# Reading a minibinder's interface with an HNH endonuclease

The target, a bacterial HNH endonuclease: MDSIIENEINKDPSLTNTEREQLIKSRVGQGKFRESLIKYWKKCSITGCGKVDTLRASHIKPWKDSNHNERLDVFNGLLLTPNLDVLFDKGLISFDKFGGIIVSKDLTKVDLNALGISKSIKIDLAPEHEKYMSWHRENIYCSG

The starting binder, 72 residues long: QPLSEDDRIMNEMIRAVLEVRRLTRQAEAEGRPEAGAIDDLFQEMFEAVINHDLHARDRVLAQRDEARRLFQ

Here is the predicted structure of the unmutated complex.
Amino acid sequence: MDSIIENEINKDPSLTNTEREQLIKSRVGQGKFRESLIKYWKKCSITGCGKVDTLRASHIKPWKDSNHNERLDVFNGLLLTPNLDVLFDKGLISFDKFGGIIVSKDLTKVDLNALGISKSIKIDLAPEHEKYMSWHRENIYCSG
Amino acid sequence: QPLSEDDRIMNEMIRAVLEVRRLTRQAEAEGRPEAGAIDDLFQEMFEAVINHDLHARDRVLAQRDEARRLFQ
């Protein structure tokens, strides 16, 4: 955990106590979630890239839409390269229940080629991922 | 221990939020007409942070820069 930022929050007199507590909770929760995803995936969920410091901890069902248990659930997350994280967040890609990639029509063939995305991509989803991934398909993914 | 990219983004957004909150309080204490506009920026930035929206980094930093301009 990054104690420097927590100390900065705790010492800032401009914040209300509620604001301070909310910032701390958000920062601590982000760190715990990331640690669990690294232990689970060890590498990018899609590409297999193992340089974890370059990878993003990506909630499948967003934090704001998740309850307390869902926010920290390792099955509510992918470990992704920055480009893939943005595509997933914007609903330009998603995954079916067998882990096959689903690609929005808004990504042209030129886009897919430039991003290195094959429509044959399949990721290793556990059954526990499906409740979150079905939510993502229904609420975030935009087929175009 | 080294900070991850996620940690750096989150810390950057948090520090921007803290700065704008301090500007809000100072503008209020000085009776500046811009205080409400600065507070509106704070509320949007704060919401992004507590919702864990790391994709909002550029917008949050732009909002901090706008708050600085309003405070001048």

The binder's first helix lies along target I5, E8, D12, L15 and R27, with its beginning near target R34 and R56. Its second helix covers target E19 to S26 and reaches W63 and K64, while its third meets target D85 and D89.

All structures and binding changes here are computed, not measured. Each mutant carries replacements in the binder and is compared with the reference, the best design so far.

## Mutant 1

Problem: D6 pairs with target R34, M10 rests on target S26 and R27, and R15 pairs with target E8. What does D6->I + M10->H + R15->K do?

Solution: It is expected to hurt. H10 keeps methionine's contacts, but I6 loses the salt bridge and a hydrogen bond to target A57's backbone, and K15 no longer bridges to target E8. These polar losses probably matter.

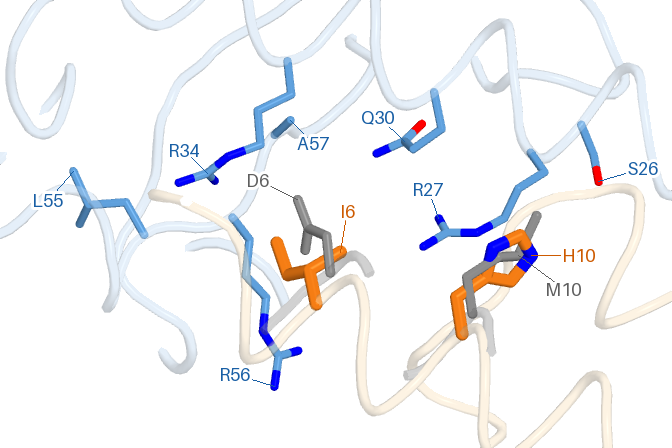
D6->I and M10->H near target R27, R34 and R56, with old side chains gray, new ones orange and target residues blue. Throughout, dashed lines are the polar contacts of just the one model drawn; the text counts only contacts that most of the models share.

## Mutant 2

Problem: D6 engages target R34, R56 and A57, while V17 only grazes target L23. How does D6->F + V17->M fare?

Solution: The calculation disfavors it. M17 now packs against target L23, but F6 rests on target Q30 instead of aspartate's partners. A ring seems a poor substitute for an acid among arginines.

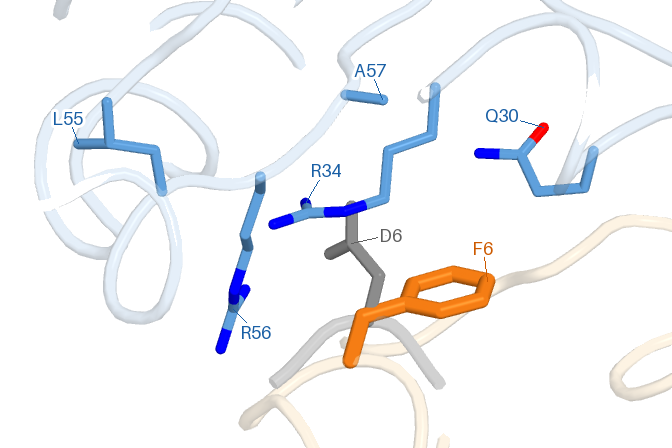
D6->F beside target Q30, R34 and R56.

## Mutant 3

Problem: R15 bridges to target E8, and L18 lies against target E8, D12 and L15. What follows from R15->Q + L18->P?

Solution: Weaker binding is predicted. Q15 loses the salt bridge, and P18 touches only target L15. Proline may also strain the first helix.

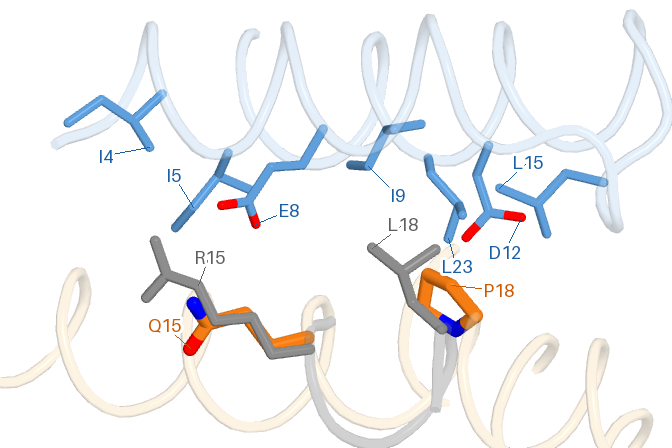
R15->Q and L18->P facing target E8, D12 and L15.

## Mutant 4

Problem: D7 pairs with target R27, R21 pairs with target E19, and F42 leans on that same glutamate. What about D7->P + R21->G + F42->I?

Solution: This is predicted to be strongly deleterious. P7 touches target R34 instead, G21 scarcely reaches the target, and I42 has no lasting contact. Lost salt bridges and two residues that destabilize helices could all contribute.

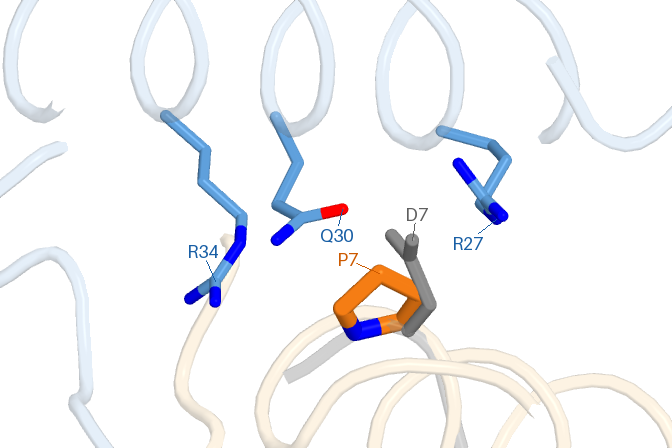
D7->P near target R27, Q30 and R34.

## Mutant 5

Problem: N11 hydrogen-bonds to target D2 and R27, and I50 sits against target Q22. Does N11->T + I50->H change anything?

Solution: The prediction is neutral, so the reference stays. T11 touches only target I5, and H50 still meets target Q22. Asparagine's hydrogen bonds appear dispensable here.

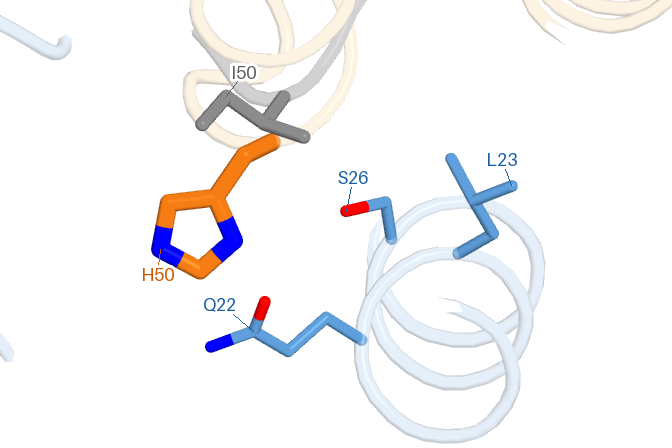
I50->H beside target Q22, L23 and S26.

## Mutant 6

Problem: E5 touches target R56, and D7 engages target R27 and Q30. What is the effect of E5->K + D7->K?

Solution: The mutant is predicted to bind far more weakly. K5 loses steady contact, and K7 pairs with target D2 instead of R27. Lysines are probably unwelcome along this arginine-rich surface.

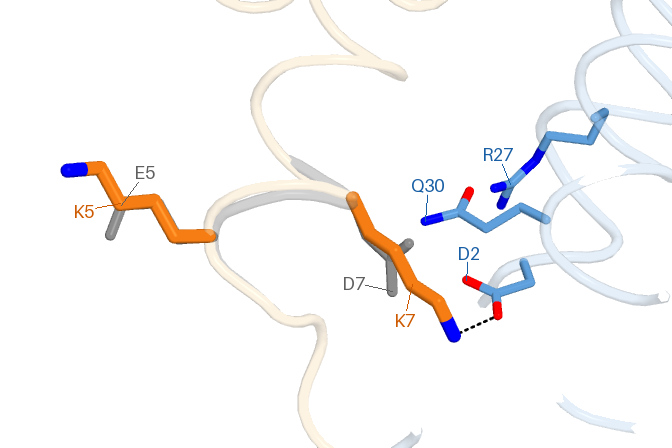
E5->K and D7->K near target D2, R27 and Q30, with the old binder laid onto the new pose.

## Mutant 7

Problem: M10 lies on target S26 and R27, and R25 hydrogen-bonds to target S14's backbone. How does M10->E + R25->L compare?

Solution: Little change is expected, and neither replacement is kept. E10 gains a salt bridge to target R27, while L25 keeps its packing but loses the hydrogen bond. Gains and losses may cancel.

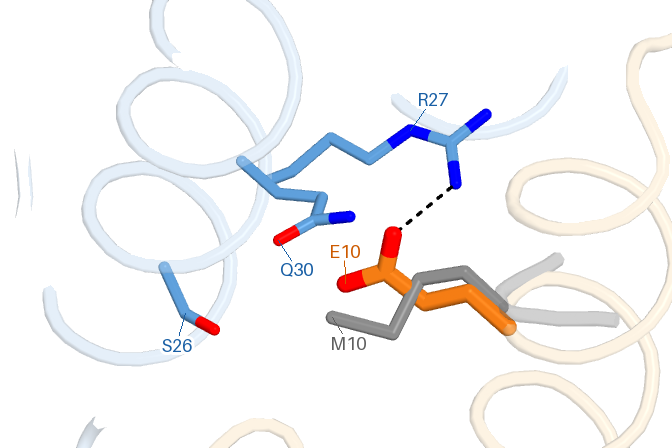
M10->E next to target S26, R27 and Q30.

## Mutant 8

Problem: R15 pairs with target E8, and F46 covers target E19, Q22 and L23. What comes of R15->E + F46->A?

Solution: It is expected to hurt badly. No reliable bound arrangement emerges, so the new contacts are unknown. Plausibly, E15 repels target E8 and alanine leaves a gap where the ring was.

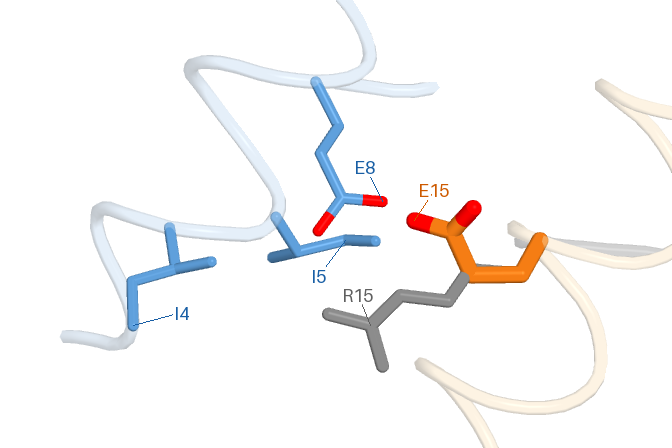
R15->E near target I5 and E8, with the mutant laid onto the earlier design's pose.

## Mutant 9

Problem: F46 rests on target E19, Q22 and L23, and N51 touches target K64. What does F46->Y + N51->D bring?

Solution: Tighter binding is predicted, and this becomes the reference. Y46 keeps target E19 and L23 but loses Q22, while D51 still touches target K64. An acid may suit that lysine, but no salt bridge appears, and the contacts leave the gain unexplained.

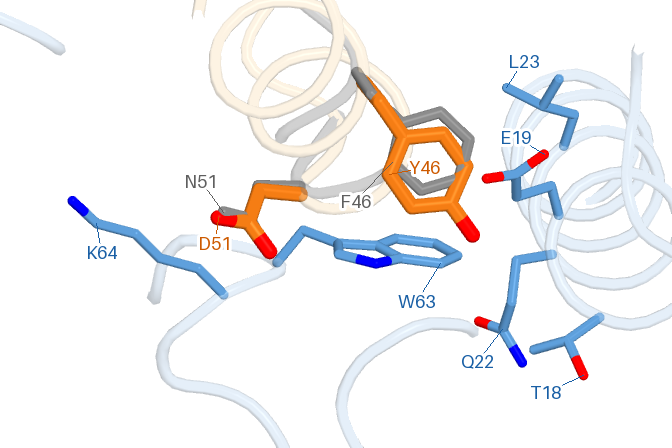
F46->Y and N51->D near target E19, L23 and K64.

## Mutant 10

Problem: L3 brushes target M1, I14 nestles among target I5, I9 and R27, and R25 bonds to target S14. How does L3->F + I14->Y + R25->T do?

Solution: The calculation strongly disfavors it and yields no trustworthy complex. Tyrosine may be too bulky for isoleucine's niche, though the other replacements could share the blame.

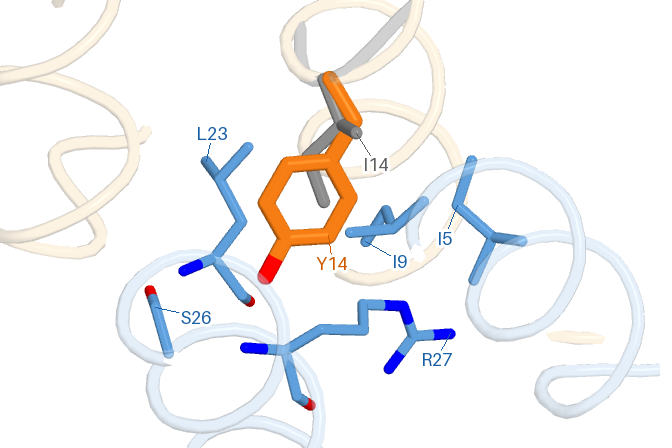
I14->Y among target I5, I9 and R27, with the mutant laid onto the earlier design's pose.

## Mutant 11

Problem: N11 hydrogen-bonds to target R27, Y46 lies on target E19 and L23, and H52 touches target S26, Q30 and W63. What about N11->D + Y46->F + H52->N?

Solution: It is predicted to be beneficial and becomes the reference, retaining D51. D11 forms a salt bridge with target R27, the restored F46 regains target Q22, and N52 gives up target S26. Binder D6 also gains a bridge to target R56. Better charge matching is a plausible cause, but no replacement is isolated.

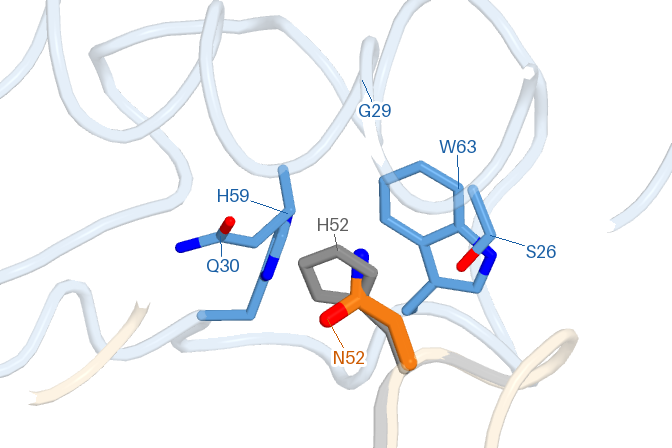
H52->N near target S26, Q30 and W63.

## Mutant 12

Problem: D6 now bridges target R34 and R56, and N52 rests on target Q30 and W63. What does D6->E + N52->H do?

Solution: The pair is predicted to be deleterious. H52 regains hydrogen bonds to target S26, but E6 bridges only to target R34. The shorter acid may fit better between the arginines.

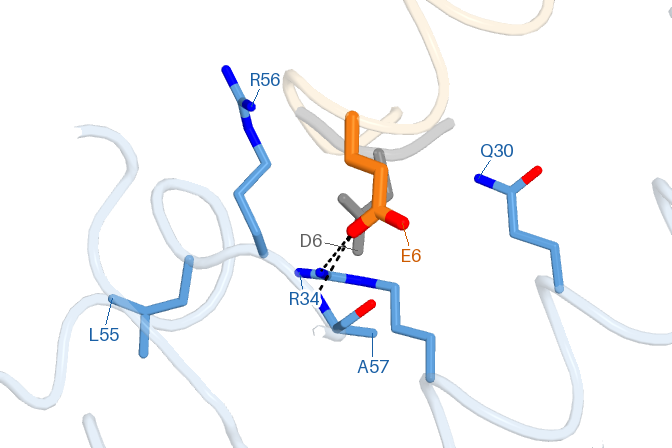
D6->E beside target R34, R56 and A57.

## Mutant 13

Problem: R15 pairs with target E8, and H55 hydrogen-bonds to target D85 and D89. How does R15->E + H55->Y fare?

Solution: Much weaker binding is predicted. Y55 still bonds to target D85 and packs on target V86 and D89, but E15 puts negative charge beside target E8. Repulsion would fit mutant 8 too, although R15->E never appears alone.

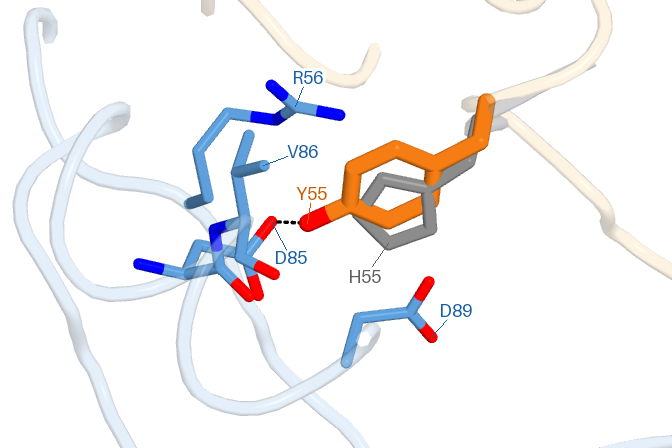
H55->Y near target D85, V86 and D89.

## Mutant 14

Problem: D7 and D11 both form salt bridges with target R27. What follows from D7->Y + D11->L?

Solution: This is expected to hurt greatly. Y7 contacts target D2, I4 and I5, and L11 packs against target I4 and I5. The added packing apparently cannot make up for leaving target R27 without these acids.

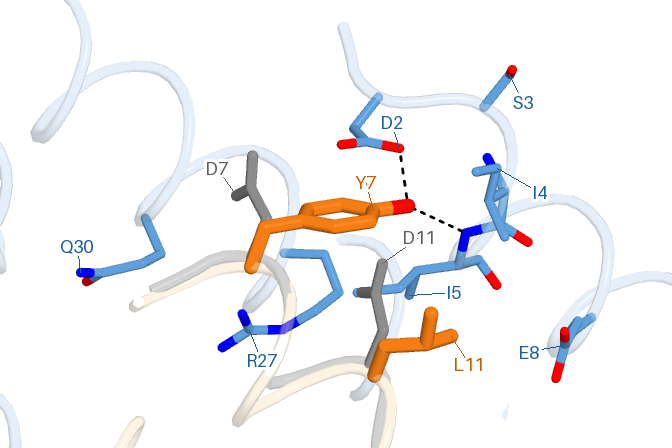
D7->Y and D11->L near target I4, I5 and R27.

## Mutant 15

Problem: D11 pairs with target R27, and F42 lies against target E19. What is the effect of D11->H + F42->E?

Solution: The mutant is heavily disfavored by the calculation. H11 touches only target I5, and E42 brings a like charge close to target E19. A lost attraction and a new repulsion probably combine.

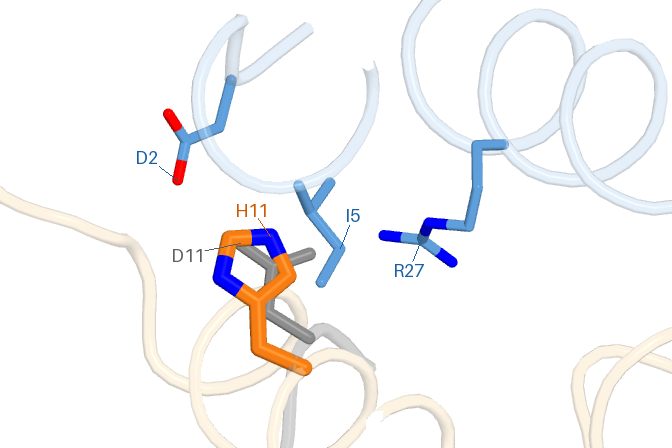
D11->H near target D2, I5 and R27.

## Mutant 16

Problem: E5 touches target R56 and shares a backbone hydrogen bond with target D53, while A35 has no regular target contact. What does E5->I + A35->R do?

Solution: It is expected to help and becomes the reference. Binder I5 keeps the backbone bond and packs against target T54, L55 and R56, while R35 makes no lasting contact. The broader packing is the likelier cause, though an indirect effect of R35 remains possible.

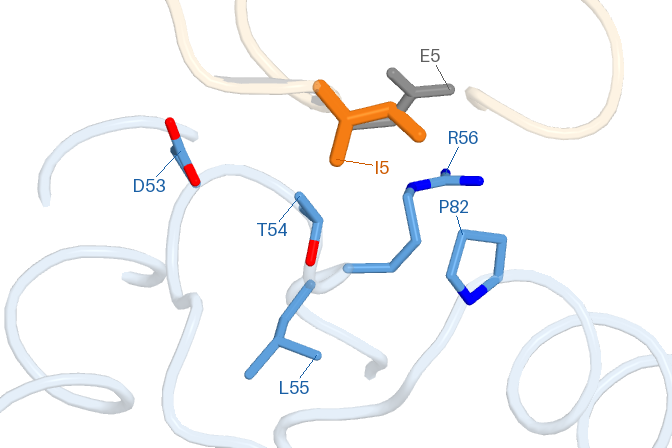
E5->I against target D53, T54, L55 and R56.

## The final design

Mutant 16 is the best overall and is predicted to bind far more tightly than the start, with a confidently modelled interface. It carries E5->I + N11->D + A35->R + N51->D + H52->N.

Its sequence: QPLSIDDRIMDEMIRAVLEVRRLTRQAEAEGRPERGAIDDLFQEMFEAVIDNDLHARDRVLAQRDEARRLFQ

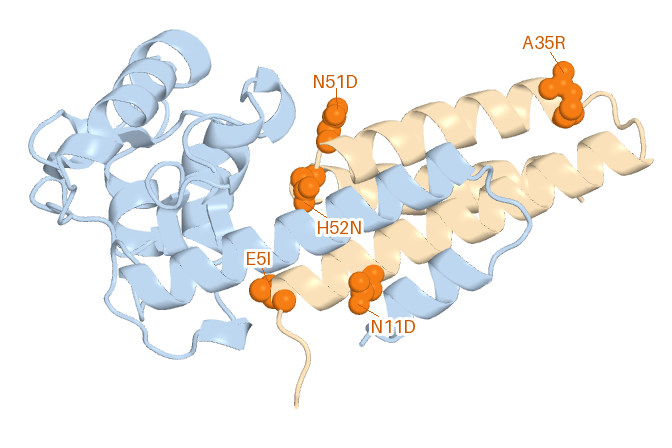
The final complex, with the target pale blue, the binder pale orange and side chains that differ from the start as orange spheres.

## What this target wants

The predictions favor acids facing the target's arginines: binder D6 between R34 and R56, and binder D7 and D11 at R27. They favor arginines at binder positions 15 and 21, opposite target E8 and E19. Nonpolar packing comes from binder I5, I14, L18, F42 and an aromatic ring at 46, while binder D51 and N52 lie by target K64 and W63. Binder positions 10, 25 and 50 appear more tolerant.

The predictions disfavor removing the acids at binder positions 6 and 7, placing acids at 15 or 42, putting proline or glycine in the first helix, and possibly adding bulk at 14. Because replacements always come in combination, each of these preferences is an inference.